The target is a bacterial DUF2958 domain-containing protein, and the site chosen on it poses a mixed chemical problem. Its strands offer a greasy patch (Val20, Ile46, Leu61, Leu63) bordered by acids (Glu38, Asp40, Glu42, Glu43). Nearby lie Tyr56, Glu57, Pro58 and His59, and the chain's tail adds Glu102 and Leu104. A binder must cover oil and answer negative charge at once. All structures and binding outcomes here are computed; none has been measured.

Target sequence: MEQVMQKPWAFDIPPDAVVVTTTYVTRDGYPILYVTHEYDEEEGVIWQFHCGNGVYEPHVLQLVRLDEILELDRSIADLAQLPLGFCAKRTNVKEKWTTAKEEL

The binder is a three-helix miniprotein. Helix 1 lies across the strands, and helix 3 reaches Pro58 and His59.

Starting binder sequence: SKKELEAAKKKFKFMIKVQQLIQKKRLAKLMKGRSPEAKKKALKEFDKFMDEQYKEYKGKVTSDTVLELLEIVYKNIQEHIKKILSQ

Predicted structure:
Amino acid sequence: MEQVMQKPWAFDIPPDAVVVTTTYVTRDGYPILYVTHEYDEEEGVIWQFHCGNGVYEPHVLQLVRLDEILELDRSIADLAQLPLGFCAKRTNVKEKWTTAKEEL
Amino acid sequence: SKKELEAAKKKFKFMIKVQQLIQKKRLAKLMKGRSPEAKKKALKEFDKFMDEQYKEYKGKVTSDTVLELLEIVYKNIQEHIKKILSQ
């Protein structure tokens, strides 16, 4: 007797919460290679999901729902336990995430 | 509507904050572990790079709101760099 267990939601924000990415990820098919989990005293928890190409200017920066990012790349669910103030990087989608504390 | 205007203002403020966080992190990483002379050189090079990027991206933008965001972000980081360099 075995039930299919739905994976519990482990992120510290809800599925419809606003997160940050770029049009490189959402429009141009670039892989997500750089993720940050930050806290701002005025805005609260900020998650960012980037391709890591170093371009973050307003003309490409995009606000989307967290569940939209998960639909693009289910592997980001592995980062739900990333602590506040940490980032995660990988060189390509086949590599494991390397995590580090973001300096200030 | 008023509701739509307030949502746009909140989104705009949030975008400015995110951009400031990103640019401050890039600057902090550039400065980490460097001598005072190397920091000043790197700051001047970064300031020039930002000015060149602004000119390039300004030509790609058709939205007045995005143009305003672009100007605020670049002006703020360049003013911060100039303040550091004047010390």

This is the first parent sequence. Each mutant is compared with the current parent and replaces it only if predicted to bind better.

Mutant 1: positions 17, 19 and 22

Does Lys17Ser with Gln19Ile and Ile22Leu render the binder less effective at binding the target? All three sit on helix 1. Lys17 forms salt bridges with target Asp40 and Glu42, Gln19 hydrogen-bonds to the backbone of target Tyr56, and Ile22 packs against target Gln48 and Tyr56.

Result: Yes, less effective, by prediction. The model gives no reliable placement for the new side chains. A likely factor is that serine has no positive charge to offer the acids. The parent stays.

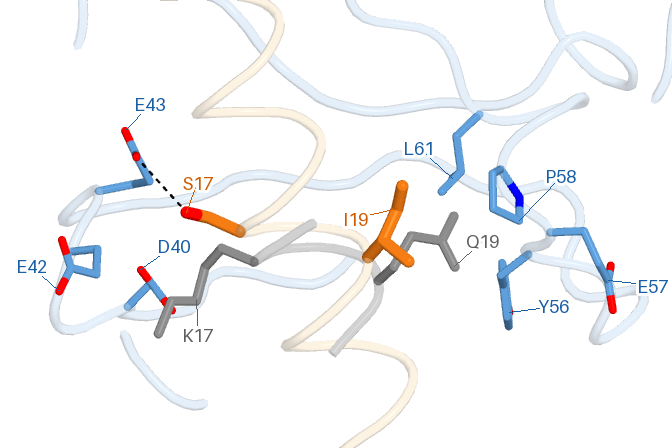
Close-up of Lys17Ser and Gln19Ile near target Asp40, Glu42, Tyr56 and Pro58, with old side chains gray, new ones orange and target residues blue. In every panel, a dashed line is a polar contact in that particular model; the description keeps to bonds found in a majority of the models.

Mutant 2: positions 26 and 32

What is the predicted binding consequence of Arg26Phe plus Lys32Ser? Arg26, on helix 1, pairs with target Glu57; Lys32, in the loop that follows, pairs with target Glu103.

Result: Decline, and a large one. The new contacts can't be read with confidence, but both replacements remove a positive charge facing a target acid, which may be the cause. The parent is unchanged.

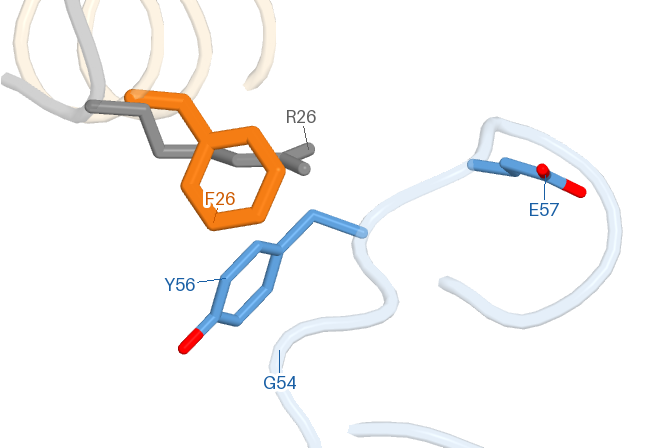
Close-up of Arg26Phe near target Gly54, Tyr56 and Glu57.

Mutant 3: positions 13, 25 and 66

What is the net effect on binding when the parent sequence takes Lys13Thr, Lys25Tyr and Val66Ile? On helix 1, Lys13 only grazes target Glu42 and Glu43, while Lys25 salt-bridges target Glu38. Val66, on helix 3, touches target His59.

Result: A large net loss in predicted binding. No dependable pose shows what the new residues do. Tyrosine cannot supply lysine's charge opposite Glu38, which plausibly contributes. These replacements are dropped.

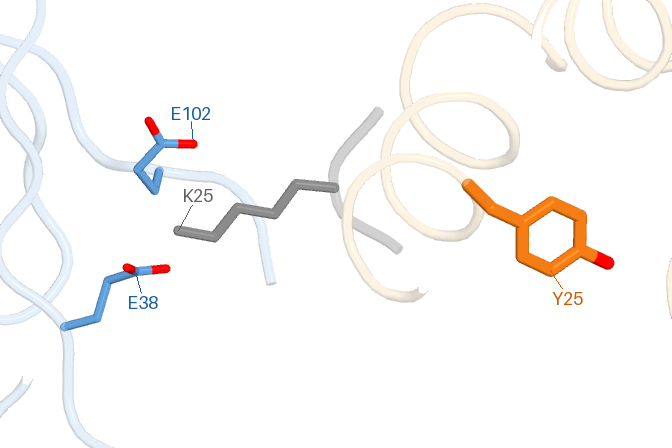
Close-up of Lys25Tyr, the mutant laid onto the parent's pose, near target Glu38 and Glu102.

Mutant 4: positions 14, 57 and 69

Do Phe14Trp, Tyr57Phe and Leu69Phe make this a better binder? Phe14 is helix 1's plug in the greasy patch, against target Val20, Glu43, Ile46 and Leu63. Tyr57 (helix 2) meets target Glu57 and His59, and Leu69 (helix 3) meets target Pro58.

Result: No, a much worse one, the model predicts. The interface is not confidently placed. Tryptophan may simply be too large for the space phenylalanine fills. The parent carries on as before.

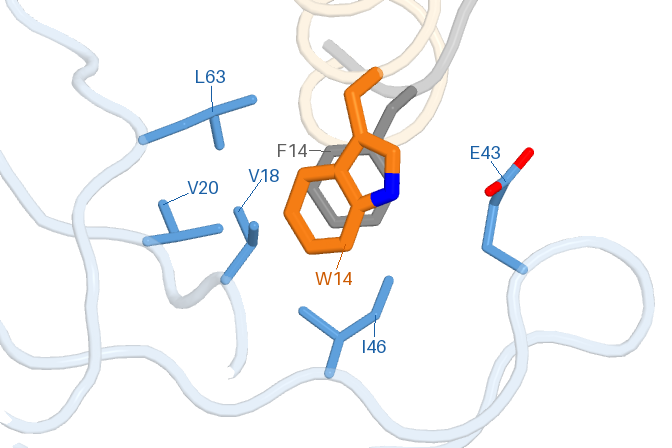
Close-up of Phe14Trp near target Val18, Val20, Glu43, Ile46 and Leu63.

Mutant 5: positions 14, 18 and 57

Would Phe14Leu, Val18Ser and Tyr57Val hurt how this binder sticks to the target? Phe14 and Tyr57 have the contacts just described; Val18, on helix 1, packs on target Val20 and Leu61.

Result: No, they should help, by prediction. Leu14 still covers Ile46 and Leu63, Ser18 makes a backbone hydrogen bond to target Gln48, and Val57 has no steady contact. Elsewhere, binder Lys13 gains a salt bridge with target Glu42, an attraction of opposite charges that may offset the loss of Arg26's bridge to Glu57. Which replacement matters most is unresolved. All three enter the new parent.

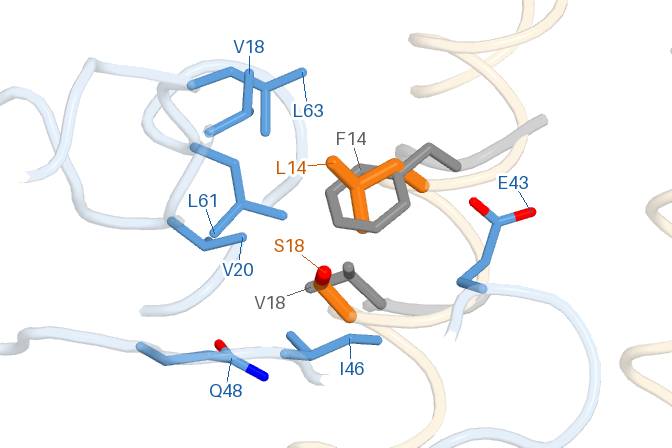
Close-up of Phe14Leu and Val18Ser near target Val20, Ile46, Gln48, Leu61 and Leu63.

Mutant 6: positions 13, 28 and 43

Is the mutant with Lys13Arg, Ala28Met and Leu43Val predicted to bind the target more strongly? Lys13 now bridges to target Glu42. Ala28 (helix 1) and Leu43 (helix 2) both rest against target Leu104.

Result: No, it appears to bind far more weakly. Its contacts are not trustworthy enough to interpret. Arginine keeps the charge, so the altered sizes around Leu104 are a reasonable suspect, though unproven. The parent holds.

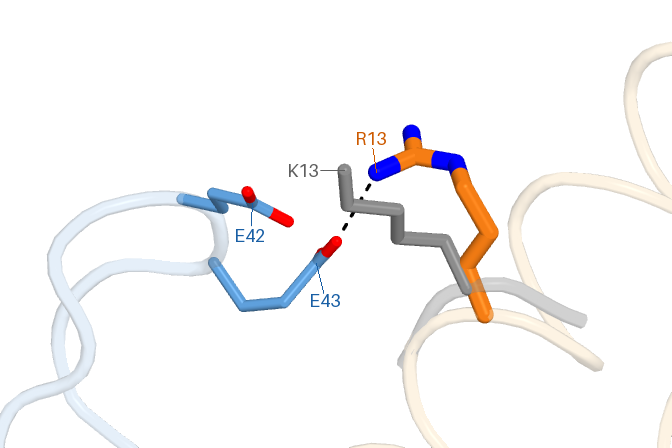
Close-up of Lys13Arg near target Glu42 and Glu43.

Mutant 7: positions 10 and 74

Does Lys10Arg with Tyr74Arg render the binder less effective? Lys10, early in helix 1, is only marginally near target Glu43. Tyr74, on helix 3, packs on target Glu57 and Pro58.

Result: Yes, less effective, by prediction. Arg10 behaves like Lys10, but Arg74 finds no lasting contact, and Lys13 loses its bridge to Glu42. The missing aromatic contact at position 74 is one likely reason. Neither replacement is kept.

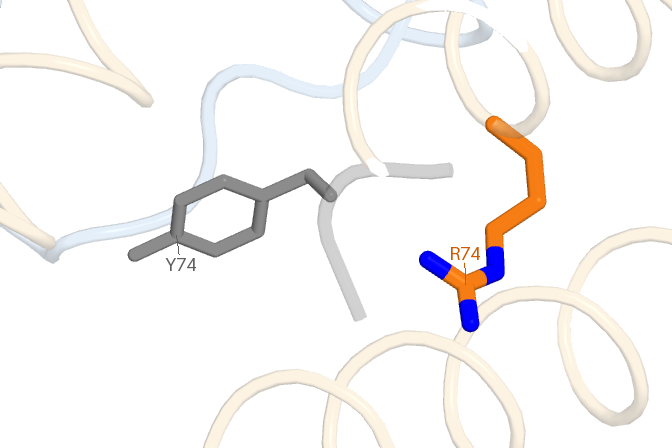
Close-up of Tyr74Arg, the old binder laid onto the new pose, with no target residue close enough to be drawn.

Mutant 8: positions 13 and 15

Describe the predicted consequence of Lys13Gln plus Met15Leu. Both are on helix 1: Lys13 bridges to target Glu42, and Met15 packs on target Leu61 and Leu63.

Result: Decline. Leu15 keeps both of Met15's contacts, whereas Gln13 is left only skimming Glu43. Neutral glutamine cannot form lysine's salt bridge, which probably matters more than the few contacts gained elsewhere. The parent remains.

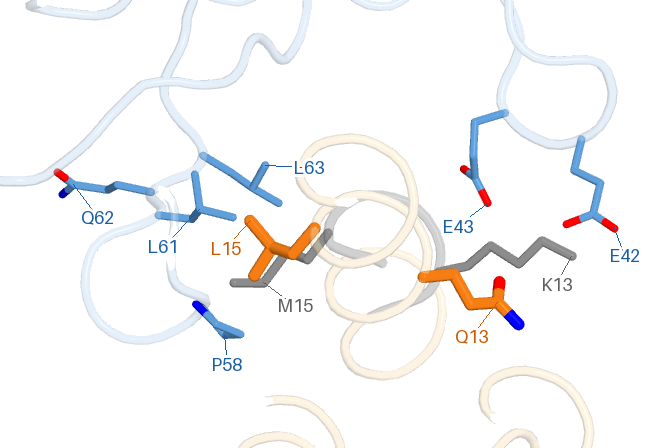
Close-up of Met15Leu and Lys13Gln near target Glu42, Glu43, Leu61 and Leu63.

Mutant 9: positions 24, 25 and 71

What is the net effect on binding of Lys24Glu, Lys25Asn and Glu71Asp? Late in helix 1, Lys24 packs on target Leu104 and Lys25 bridges to target Glu38 and Glu102. Glu71, on helix 3, lies at the fringe of Pro58 and His59.

Result: A large net loss, as modelled. The new side chains have no confident positions. Two positive charges vanish, and one becomes negative, beside an acidic stretch of target; repulsion is a fair inference. Nothing is carried forward.

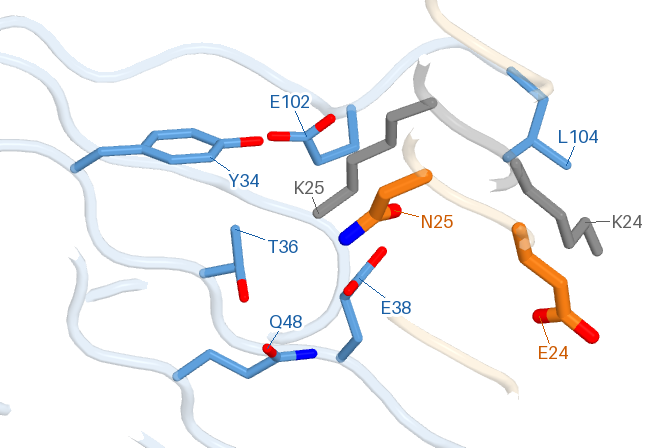
Close-up of Lys25Asn and Lys24Glu, the mutant laid onto the parent's pose, near target Glu38, Glu102 and Leu104.

Mutant 10: positions 10, 17 and 28

Do Lys10Phe, Lys17Ile and Ala28Ile make this binder a better binder? All are on helix 1. Lys10 is loosely near target Glu43, Lys17 bridges to target Asp40 and Glu42, and Ala28 packs on target Leu104.

Result: No, a far worse one, according to the prediction. The pose is too uncertain to show new contacts. Isoleucine puts a greasy side chain where two acids had a charged partner, a probable contributor. The parent is retained.

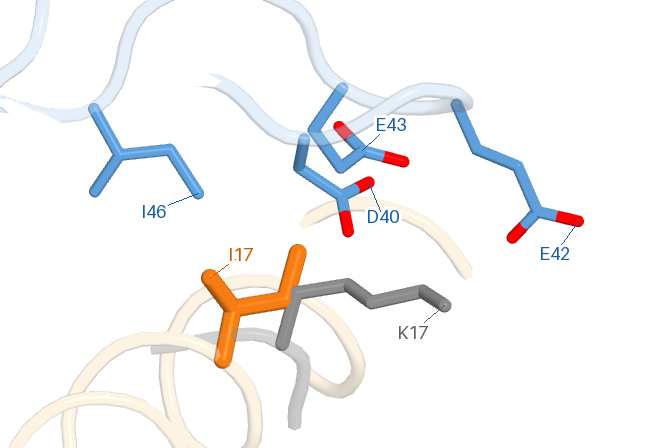
Close-up of Lys17Ile, the mutant laid onto the parent's pose, near target Asp40, Glu42, Glu43 and Ile46.

Mutant 11: positions 10 and 14

Would Lys10Ala and Leu14Phe hurt how this binder sticks to the target? Lys10 contributes little, near target Glu43; Leu14 covers target Val18, Glu43, Ile46 and Leu63.

Result: No, they should help, and by a large margin in the prediction. Ala10 touches nothing steadily, while Phe14 keeps Leu14's contacts and adds target Val20. A larger, aromatic side chain may cover the greasy patch better. Yet the earlier swap from phenylalanine to leucine came in a mutant that also improved, so the setting, Ala10 included, may matter. Both replacements join the parent.

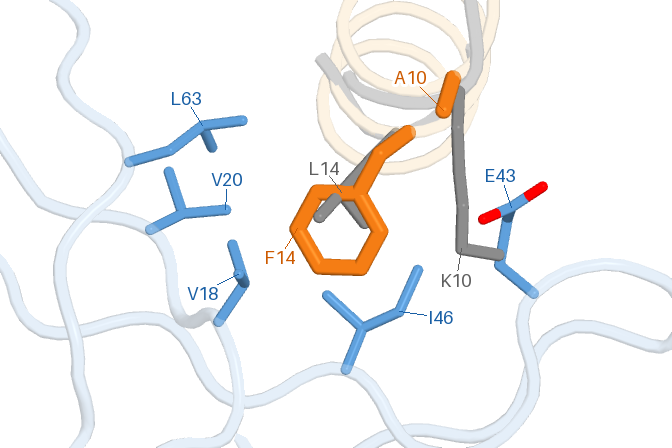
Close-up of Leu14Phe and Lys10Ala near target Val18, Val20, Glu43, Ile46 and Leu63.

Mutant 12: positions 17, 21 and 22

Is the mutant with Lys17Gln, Leu21Arg and Ile22Met predicted to bind more strongly? On helix 1, Lys17 bridges to target Glu42, Leu21 packs on target Glu38 and Ile46, and Ile22 on target Tyr34 and Tyr56.

Result: No, it appears to bind far more weakly. Arg21 does gain salt bridges to Glu38 and Asp40, Gln17 hydrogen-bonds to Glu42, and Met22 keeps its neighbors. The listed gains don't explain so large a drop; the nonpolar contact lost at Ile46 may be part of it. The parent stands.

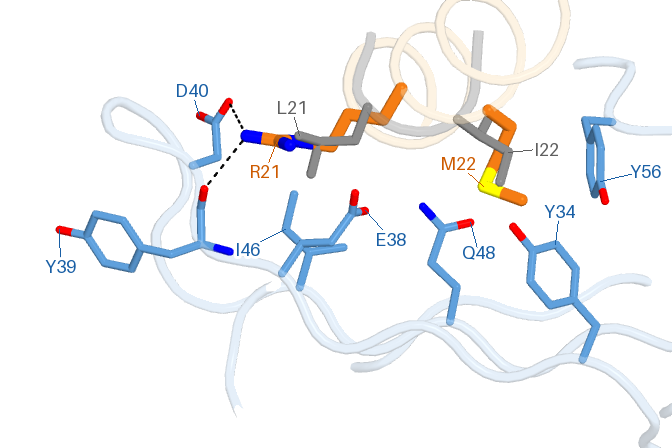
Close-up of Leu21Arg and Ile22Met near target Tyr34, Glu38, Asp40, Ile46 and Tyr56.

Mutant 13: positions 16, 19 and 74

Does Ile16Phe with Gln19Met and Tyr74Phe render the binder less effective? Ile16 has no steady target contact, Gln19 hydrogen-bonds to the backbone of target Tyr56, and Tyr74 packs on target Glu57 and Pro58.

Result: No; about equally effective, by prediction. Met19 loses the hydrogen bond, but Phe74 keeps both of Tyr74's contacts, suggesting that the aromatic ring there matters more than the hydroxyl. With no gain, the parent is kept.

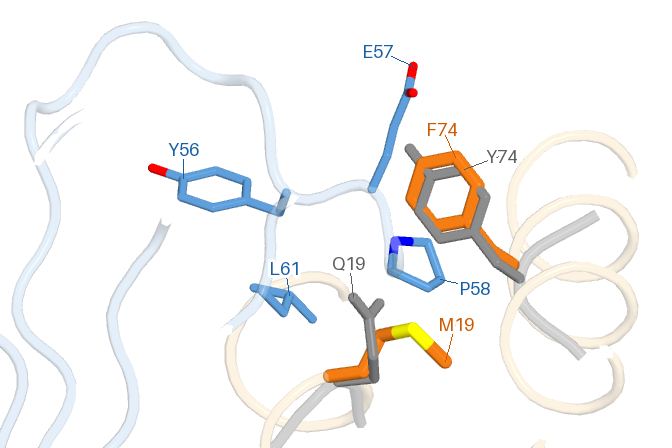
Close-up of Tyr74Phe and Gln19Met near target Tyr56, Glu57, Pro58 and Leu61.

Mutant 14: positions 22, 25 and 74

What is the predicted consequence of Ile22Phe, Lys25Met and Tyr74Asn? Ile22 packs on target Tyr34 and Tyr56, Lys25 bridges to target Glu38, and Tyr74 covers target Glu57 and Pro58.

Result: Decline, a large one. No new contact can be assigned with confidence. Methionine has no charge for Glu38, a likely part of the loss. The parent is untouched.

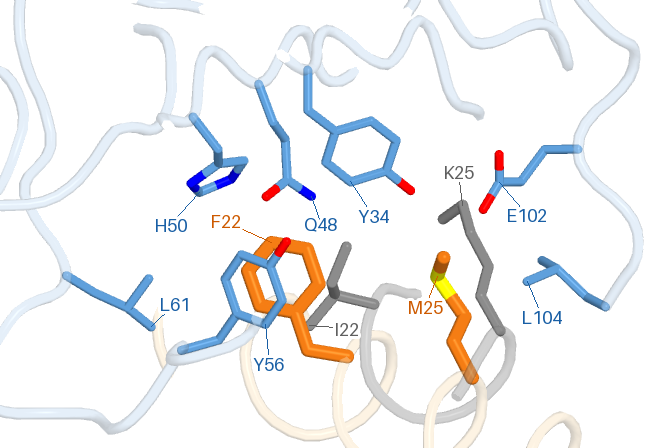
Close-up of Ile22Phe and Lys25Met near target Tyr34, Gln48, Tyr56 and Glu102.

Mutant 15: positions 14 and 70

What is the net effect on binding of Phe14Lys and Leu70Ile? Phe14 fills the greasy patch around target Val20, Ile46 and Leu63; Leu70, on helix 3, packs on target Pro58.

Result: A large net loss in predicted binding. The modelled interface is no longer dependable. Lysine's charge is poorly suited to nonpolar surroundings, even with Glu43 nearby. The parent continues.

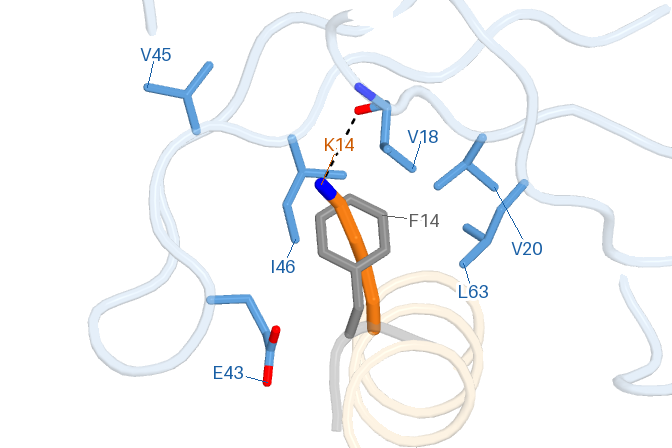
Close-up of Phe14Lys near target Val18, Val20, Glu43, Ile46 and Leu63.

Mutant 16: positions 13, 14 and 67

Do Lys13Gln, Phe14Pro and Leu67Asn make this a better binder? Lys13 bridges to target Glu42 and Glu43, Phe14 sits in the greasy patch, and Leu67, on helix 3, packs on target Pro58 and His59.

Result: No, a far worse one, the model expects. The new residues cannot be placed reliably. Proline is smaller than phenylalanine and lacks its aromatic ring, so it probably leaves the patch poorly covered. None of the three is adopted.

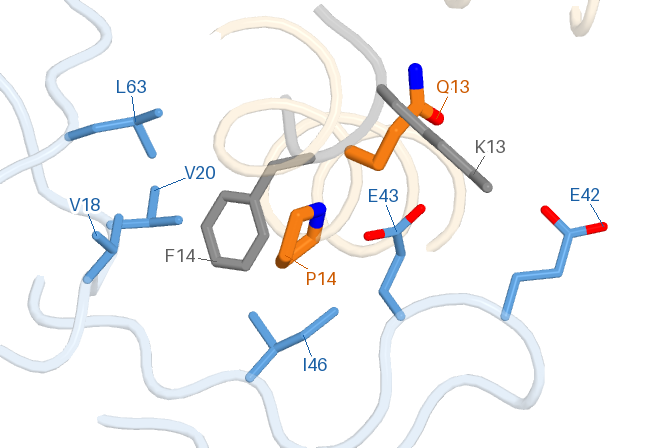
Close-up of Phe14Pro and Lys13Gln near target Val20, Glu42, Glu43, Ile46 and Leu63.

Mutant 17: positions 18, 34 and 36

Would Ser18Val, Arg34His and Pro36Lys hurt how this binder sticks to the target? Ser18 makes a backbone hydrogen bond to target Gln48. Arg34, in the loop after helix 1, and Pro36, at the start of helix 2, have no steady target contact.

Result: No, they should help, by prediction. Val18 packs on target Val20, a match of nonpolar surfaces that may contribute. His34 and Lys36 still touch nothing steadily, so the contacts don't reveal their share. All three are carried forward.

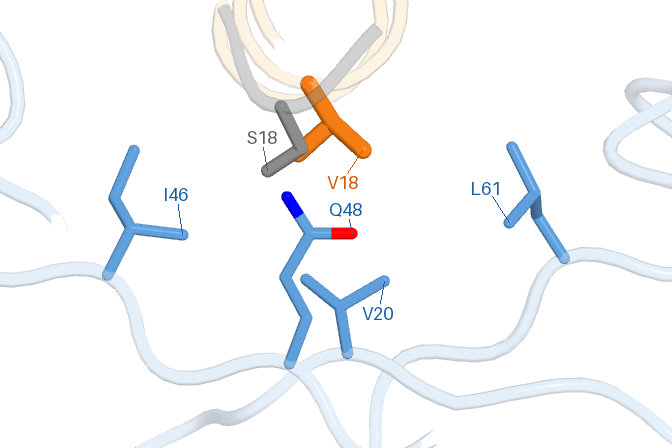
Close-up of Ser18Val near target Val20, Ile46, Gln48 and Leu61.

The final design

This last mutant is the best design overall, predicted to bind far better than the start. Phe14 and Val18 have returned to their original identities, so four net changes remain: Lys10Ala, Arg34His, Pro36Lys and Tyr57Val. None has a steady target contact of its own, and their separate effects are unknown.

Final binder sequence: SKKELEAAKAKFKFMIKVQQLIQKKRLAKLMKGHSKEAKKKALKEFDKFMDEQYKEVKGKVTSDTVLELLEIVYKNIQEHIKKILSQ

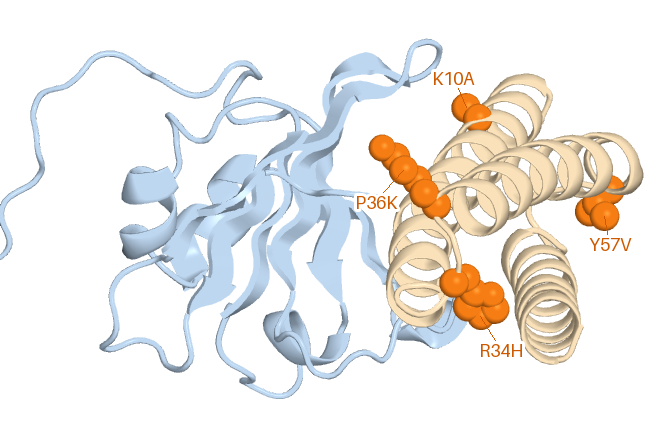
The whole final complex, with the target pale blue, the binder pale orange and the side chains that differ from the start shown as orange spheres.

What this target wants from a binder

The predictions favor a helix 1 that is greasy in the middle and positive at its edges. Position 14 suits phenylalanine against target Val20, Ile46 and Leu63; leucine is workable, while tryptophan, lysine and proline all appear in much weaker mutants. Met15 and Val18 extend this nonpolar surface, though serine at 18 also occurs in an improved design.

Lysines at 17 and 25 answer the target's acids. Every mutant that neutralizes either is predicted to be weaker, although always alongside other replacements. Position 13 shows a similar but less certain trend, since charge-keeping arginine also appears in a poor mutant.

Near target Leu104, keeping Ala28 and Leu43 is the safer choice. On helix 3, Leu67 and Leu70 cover Pro58, and position 74 wants an aromatic ring: phenylalanine appears tolerated in place of tyrosine, whereas arginine and asparagine accompany losses.

What to avoid, then, is charge in the greasy center, lost lysines facing the acids, and bulk added without room. Because replacements were tested in groups, these are leanings rather than proven rules.